# Nanobody variants against bacterial translation initiation factor IF-3

The target is bacterial translation initiation factor IF-3: MVTPPSEPRYNERIRAREVRLIGPDGSQVGVRTTADALVLARELDLDLVEVAPLANPPVCRIMDYGKFRYEEAQKLKESRKKTTHVTVKEVKFRPKIGKGDFDTKVRHMRDFLEDGHKVKVTLQFRGREVAHPELGAKILDAALEQLGSLAKVETQARLEGRNMTMVLSPDKKPVKKSSDKDESQESAPVVENVVQPEETSEVQE

The starting nanobody, numbered sequentially rather than by an antibody scheme: QLQLVESGGGLVQAGGSMRLSCAASRNFNFPLMGWHRQAPGKQRELVAKIKIVTPDYADSVKGRFTISRDNTKNTVYLQMNSLKVEDTAVYYCAASTGVNDFAYWGQGTQVTVSS

In silico complex, binder last:
Amino acid sequence: MVTPPSEPRYNERIRAREVRLIGPDGSQVGVRTTADALVLARELDLDLVEVAPLANPPVCRIMDYGKFRYEEAQKLKESRKKTTHVTVKEVKFRPKIGKGDFDTKVRHMRDFLEDGHKVKVTLQFRGREVAHPELGAKILDAALEQLGSLAKVETQARLEGRNMTMVLSPDKKPVKKSSDKDESQESAPVVENVVQPEETSEVQE
Amino acid sequence: QLQLVESGGGLVQAGGSMRLSCAASRNFNFPLMGWHRQAPGKQRELVAKIKIVTPDYADSVKGRFTISRDNTKNTVYLQMNSLKVEDTAVYYCAASTGVNDFAYWGQGTQVTVSS
């Protein structure tokens, strides 16, 4: 049985008789009875939260606990995104790919790399095409040029049988997020979108 | 530790030819390799670069210089023909594991073109 970290006591759950009180702006109010501290929090339409229960007397702060919990949950959600597992996406090309298909596949590669995935690029030769691997290498060169600084080549292009493969990993400079991205769906605002598991990419459209 | 080692530099008369080579000290494959040069008192400039197979050249050397690479030897070459005095510079090999930014540099080799 694992004991998880407990949430702080707040309002009526505080057991200490006296507390060291901190105001909502961070100013120290001093030692007060818990009853008086509750009255002060209630007058400000805020909560009294025990932020340091092991202190003597315990330290409490007047704050909007609902807002605090929301902000902590957002911090945790952001931390979990940073630990999401990287996967490898495969994109396949033919040496005689047309321009429209090429552009579409490169855009998919860009999207995968921007999302933090690796991309395995496989160029498939057929028939006598394998006698001219340089034609396939030119397709890979063109894809690399369009990706620019977004990609680093983790495994160089190598012909094995009739497939030429190359593995790319993200190499974009950190952009502060600007999380403008969301790109993805900016719908109006229904918040929290009830969402989904991977949420993310929330975006909105 | 990865190093790029240039060779082939030296003294040559104007109108002559010279071939530079650059090899990596470890078994790496680079998607981008290239050559830069720096004349005394000037800033380093790109001379030529080559991706997996596609070369690109500075205007000042087009038609005279040819970059090539041998992936089995992890080596890049610069063939310099019709050399001019203004080609005199220290030539640096460069390479990248990315697509556009050179991250690894050699120590340089002197090329001197005399009139």

All structures and binding outcomes here come from computation, and none has been measured.

Design 1. Asn29Ser, Lys51Tyr, Val53Lys and Thr97Gln together are predicted to make a poorer binder than the starting design. In the starting binder, Asn29 in the CDR1 loop rests on target Gln156, and Thr97 in CDR3 makes a backbone hydrogen bond with target Val153. In CDR2, Lys51 forms a salt bridge with target Glu145, while Val53 lies against Ala137 and Lys138 of the same target helix. The variant has no reliably predicted pose, so the loss cannot be traced to any one mutation.

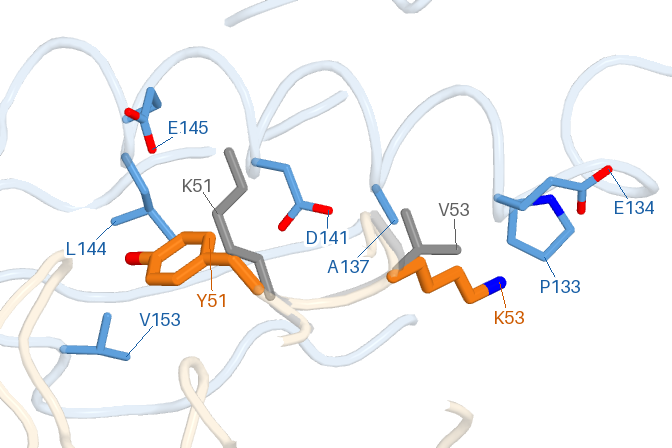
Val53Lys and Lys51Tyr, overlaid on the earlier pose near target Ala137, Asp141 and Glu145, with old side chains gray, new ones orange and target residues blue. Each close-up shows one of several predicted models, with close polar atoms joined by dashes; the description keeps to bonds found in a majority of the models.

Design 2. For the variant with Asn29Ser, Pro31His, Lys51Tyr and Thr54Asn, predicted affinity declines from that of the starting design. Binder Pro31 originally touches target Val153, and binder Thr54 hydrogen-bonds to target Asp141 through both backbone and side chain. Asparagine may be unable to reproduce the geometry of the threonine hydroxyl, but the mutations come together and the new placement is uncertain.

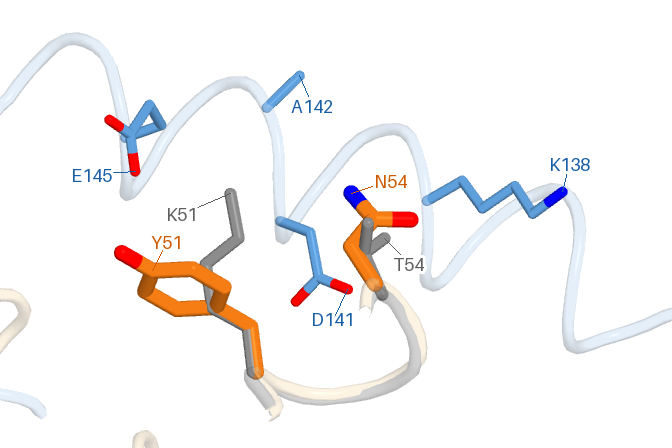
Thr54Asn and Lys51Tyr, overlaid on the earlier pose beside target Lys138, Asp141 and Glu145.

Design 3. The variant with Asn29Tyr, Lys51Gly, Val53Leu and Thr97Arg is dropped, as it is predicted to bind worse than the starting design. It alters the same contact positions as design 1, now removing the side chain that faces target Asp141 and Glu145 and enlarging the others. Crowding or a more flexible CDR2 could be responsible, though there is no dependable model of the complex to tell them apart.

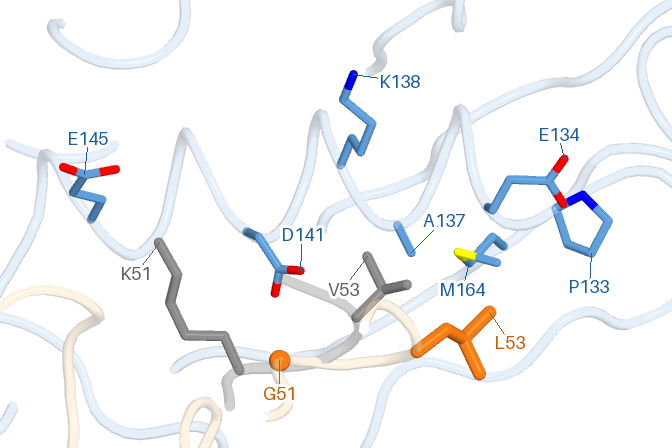
Val53Leu and Lys51Gly, with target Ala137, Lys138, Asp141 and Glu145.

Design 4. With Val99Asn alone, the modelled interaction is undermined relative to the starting design. Binder Val99, in CDR3, sits against target Leu144 and Gly148, and the asparagine variant cannot be placed with confidence. An amide gives up hydrogen bonds to water when it is buried, and a leucine side chain offers none in return, so this spot probably prefers a nonpolar partner.

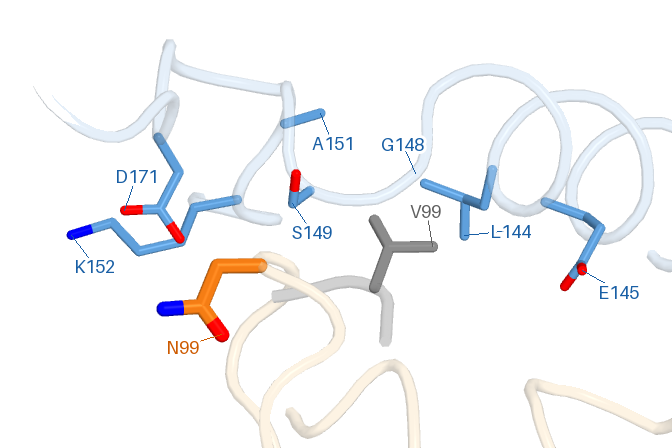
Val99Asn, overlaid on the earlier pose near target Leu144 and Gly148.

Design 5. Engagement of the target by the Val53Glu variant is predicted to wane compared with the starting design. Binder Val53 contacts target Ala137 and Lys138 while its backbone hydrogen-bonds to target Asp141. Glutamate might look like a partner for that lysine, but the target's acidic Glu134 and Asp141 are also nearby. Repulsion and lost nonpolar contact are plausible causes, although no clear pose emerges.

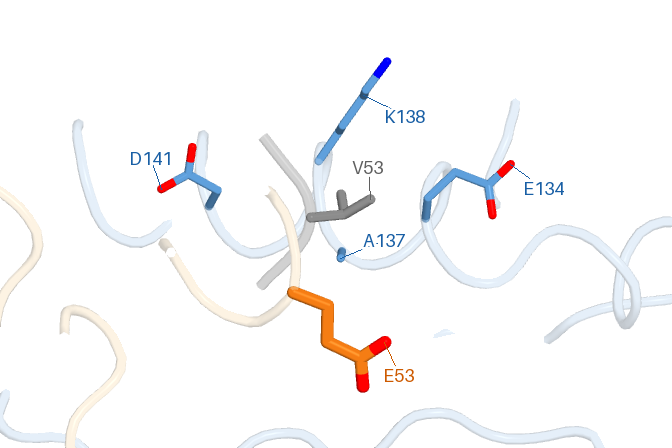
Val53Glu among target Glu134, Ala137, Lys138 and Asp141.

Design 6. Ile52Thr on the binder brings predicted binding down from the starting design. Binder Ile52, in CDR2, nestles against Leu140, Asp141 and Leu144 on the target helix, with its backbone hydrogen-bonded to Asp141. The variant's position on the target is unresolved, but the shorter, more polar threonine would presumably cover those leucines less well.

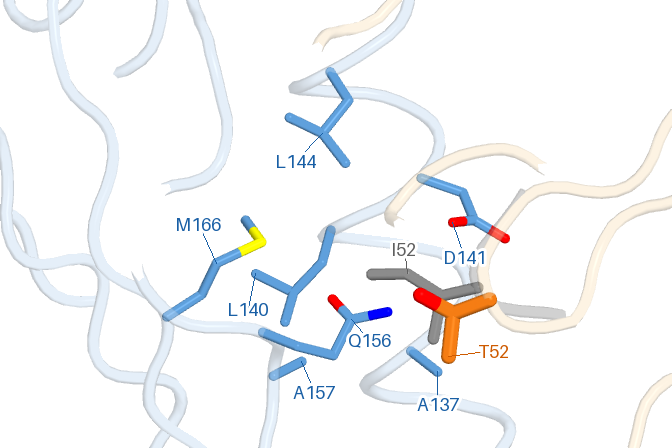
Ile52Thr, overlaid on the earlier pose beside target Leu140, Asp141 and Leu144.

Design 7. Val53Thr is expected to give a poorer binder than the starting design. Threonine has nearly the shape of valine, with a hydroxyl replacing a methyl group, so this comparison largely separates polarity from size. No trustworthy pose results, but the decline suggests that target Ala137 and the hydrocarbon stem of target Lys138 favor a nonpolar neighbor.

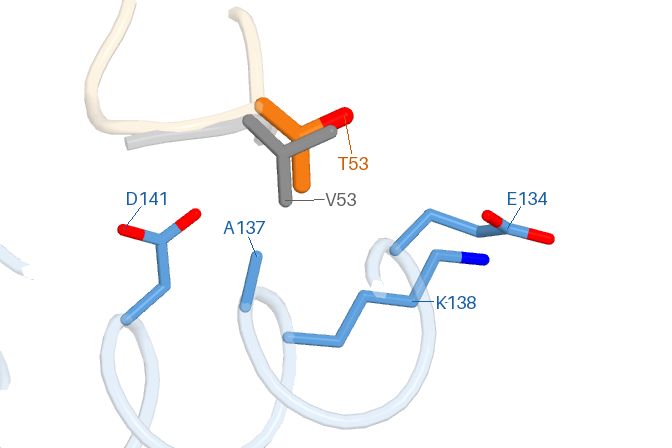
Val53Thr, with target Ala137, Lys138 and Asp141.

Design 8. For the Pro31Tyr variant, computed affinity falls below that of the starting design. Binder Pro31 is a compact residue lying against Val153 on a target strand. A tyrosine ring may be too bulky for that space, though this remains an inference without a reliable structure of the variant complex.

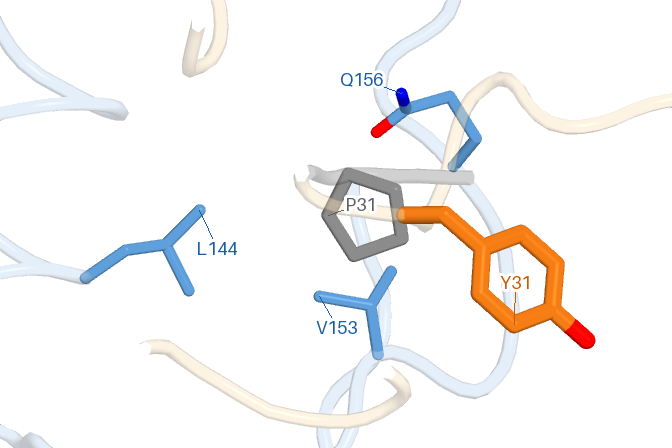
Pro31Tyr, overlaid on the earlier pose near target Leu144, Val153 and Gln156.

Design 9. The Lys51Leu variant is a keeper: it is predicted to bind far better than the starting design and becomes the best design so far. Binder Lys51 touches target Asp141 and forms a salt bridge with target Glu145, whereas leucine simply packs against both. The pose shifts, and binder Asn100 loses contact with target Gly148. Surface salt bridges often contribute little because both charges must shed water to pair. Leucine may fit against the helix at a lower cost, although the contacts alone do not explain so large a gain.

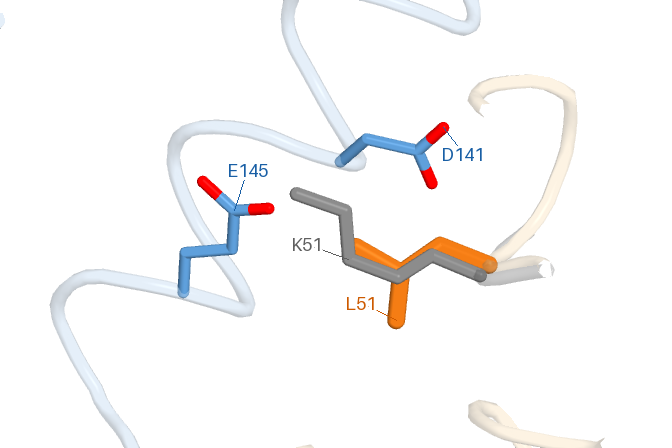
Lys51Leu beside target Asp141 and Glu145, with the old binder overlaid on the new pose.

Design 10. When Arg26Thr, Phe30Ile, Gly98Tyr and Tyr104Ser are added to design 9, the predicted interaction is weakened. Binder positions 26 and 104 make no lasting target contact before or after, and position 30 only grazes target Gln156 either way. Binder Gly98 just brushes target Ala151, while Tyr98 lies against target Ser149 and Asp171 and hydrogen-bonds to the latter. These added contacts do not explain the decline, and they show that a design can touch more of the target yet fare worse.

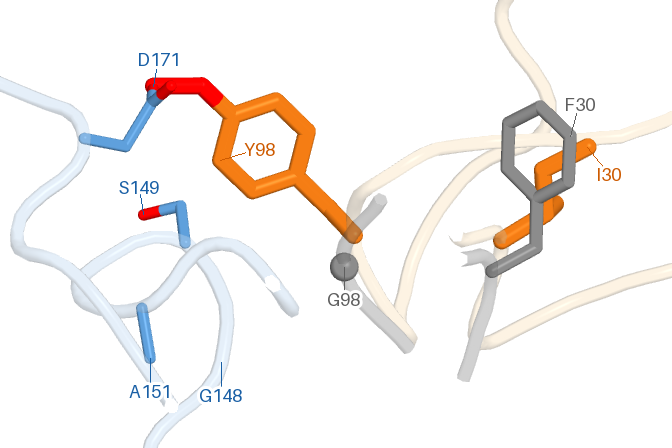
Gly98Tyr and Phe30Ile, with target Ser149, Ala151 and Asp171.

Design 11. With Asn29Asp, Leu51Arg, Val53Gly and Val99Ala, predicted engagement of the target wanes sharply relative to design 9. In that design, binder Asn29 hydrogen-bonds to the backbone of target Glu154, and binder Leu51, Val53 and Val99 pack along the target helix. The mutations put an acid near Glu154, return a positive charge to position 51 and trim both valines. Any of these could matter, and the variant settles into no convincing pose.

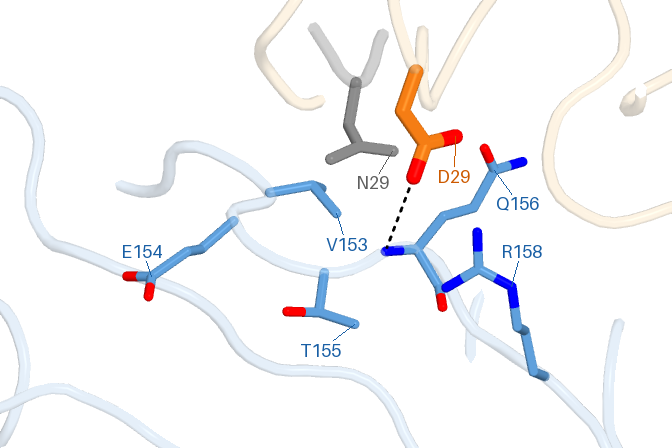
Asn29Asp near target Val153, Glu154 and Gln156.

Design 12. Val53Gly by itself sends predicted binding far down from design 9. Glycine removes the side chain that meets target Ala137 and Lys138, and its flexibility may loosen the backbone hydrogen bond to target Asp141. The new arrangement is uncertain. This mutation is enough for a large loss like that of design 11, which does not mean the other mutations there are harmless.

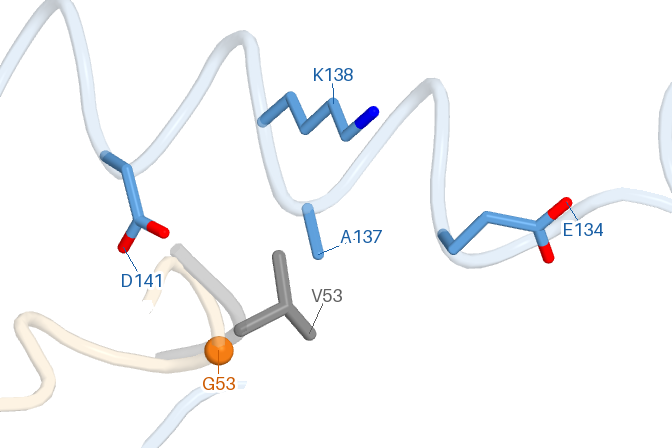
Val53Gly, overlaid on the earlier pose beside target Ala137, Lys138 and Asp141.

Design 13. Pro31Leu is predicted to make a better binder than design 9, and it joins Lys51Leu in the best design so far. Binder Leu31 keeps proline's contact with target Val153 and also reaches target Leu144, while binder Ile52 gains contact with target Met166. A flexible aliphatic side chain seems to fit this nonpolar patch between helix and strand in a way that the larger tyrosine of design 8 may not.

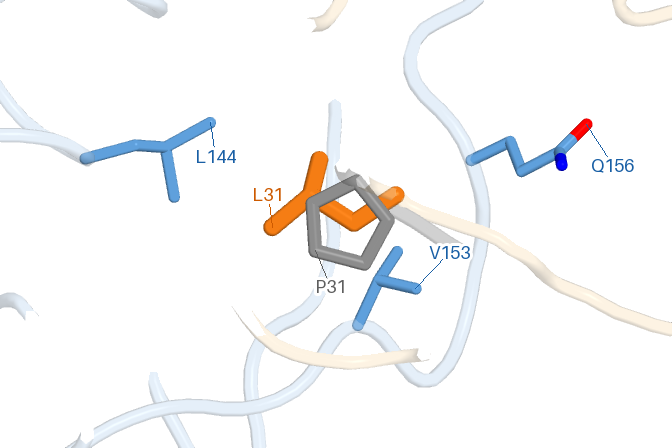
Pro31Leu, with target Leu144, Val153 and Gln156.

Design 14. For the variant with Leu51Thr, Thr54Arg, Thr97Asn and Val99Ala, predicted affinity declines steeply from design 13. The binder gives up the leucine favored in design 9, the hydroxyl that bonds to target Asp141 and part of the side chain covering target Leu144. Binder position 97 holds target Val153 through its backbone, which asparagine could in principle still do. No credible pose is available, and the blame cannot be divided among the mutations.

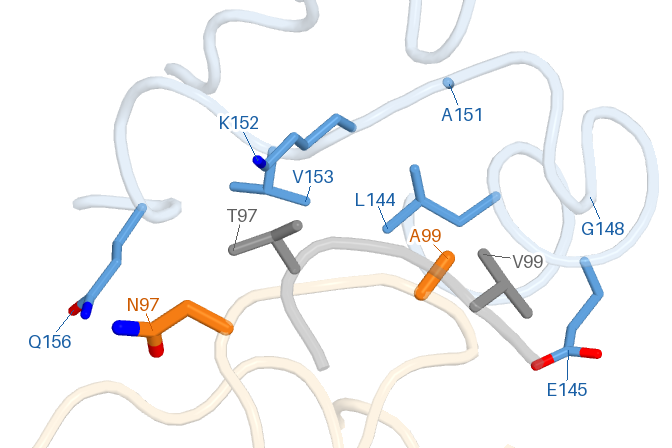
Val99Ala and Thr97Asn near target Leu144, Gly148, Lys152 and Val153.

Design 15. The variant with Phe30Glu, Leu31Val, Thr97Gln and Gly98Glu is kept: it is predicted to bind better than design 13 and becomes the best design so far. Binder Gln97 retains the backbone pairing with target Val153, adds a side-chain hydrogen bond to that residue's backbone and lies against target Lys152. Binder Glu98 touches target Asp171 despite their like charges. The pose shifts, and several contacts disappear. Binder position 30 loses its backbone hydrogen bond to target Gln156, and binder Asn29 stops packing there. Binder Val31 keeps target Val153 but not Leu144, and binder Ile52 leaves target Leu144 and Met166. The glutamine's new contacts may outweigh these losses, but no design isolates it, and it also appears in the poorer design 1.

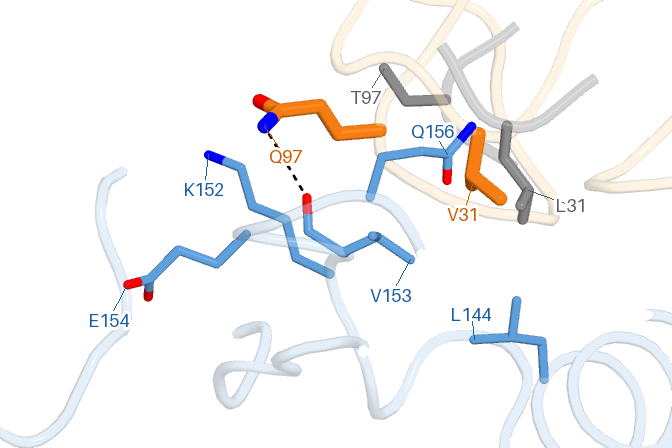
Thr97Gln and Leu31Val, with target Leu144, Lys152 and Val153.

Design 16. With Ile52Asp, the modelled interaction is severely undermined relative to design 15. There, binder Ile52 rests on target Ala137, Leu140 and Asp141, with its backbone hydrogen-bonded to Asp141. The variant cannot be positioned reliably, but aspartate would put a negative charge against a nonpolar patch and beside another acid. Together with design 6, this suggests that position 52 needs a hydrophobic side chain.

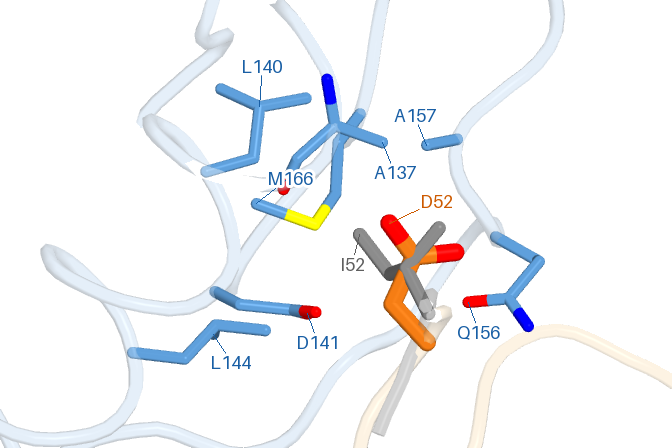
Ile52Asp, overlaid on the earlier pose near target Ala137, Leu140 and Asp141.

The best design overall is design 15, which differs from the start by Phe30Glu, Pro31Val, Lys51Leu, Thr97Gln and Gly98Glu. It is predicted to bind far better than the starting design, and its interface is modelled with confidence.

Its sequence is: QLQLVESGGGLVQAGGSMRLSCAASRNFNEVLMGWHRQAPGKQRELVAKILIVTPDYADSVKGRFTISRDNTKNTVYLQMNSLKVEDTAVYYCAASQEVNDFAYWGQGTQVTVSS

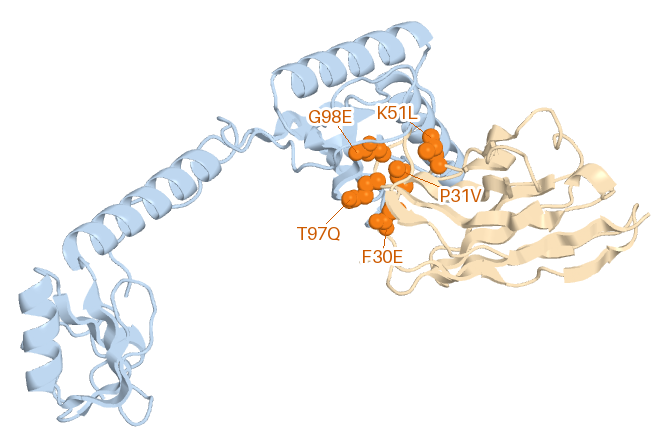
The whole final complex, with the target pale blue, the binder pale orange and side chains that differ from the start as orange spheres.

Against this target, the predictions favor a nonpolar CDR2 surface along the helix from Ala137 to Glu145. That means leucine at binder position 51, even at the price of a salt bridge, with isoleucine at 52 and valine at 53. Target Asp141 is the polar anchor, hydrogen-bonded by the binder backbone at 52 to 54 and by the Thr54 side chain. That threonine looks worth keeping, although it is only ever changed alongside other residues.

Around target Leu144, Gly148 and the neighboring strand, the predictions favor valine at binder position 99 and an aliphatic residue at 31, where leucine helps on its own and valine serves in the best design. Binder Asn29 and position 97 hydrogen-bond to the strand's backbone. Binder Gln97, Glu30 and Glu98 are supported only as a group with Val31. The changes to avoid, according to these models, are polar or acidic side chains at binder positions 52 and 53, glycine at 53, a large ring such as tyrosine at 31 and a polar residue such as asparagine at 99.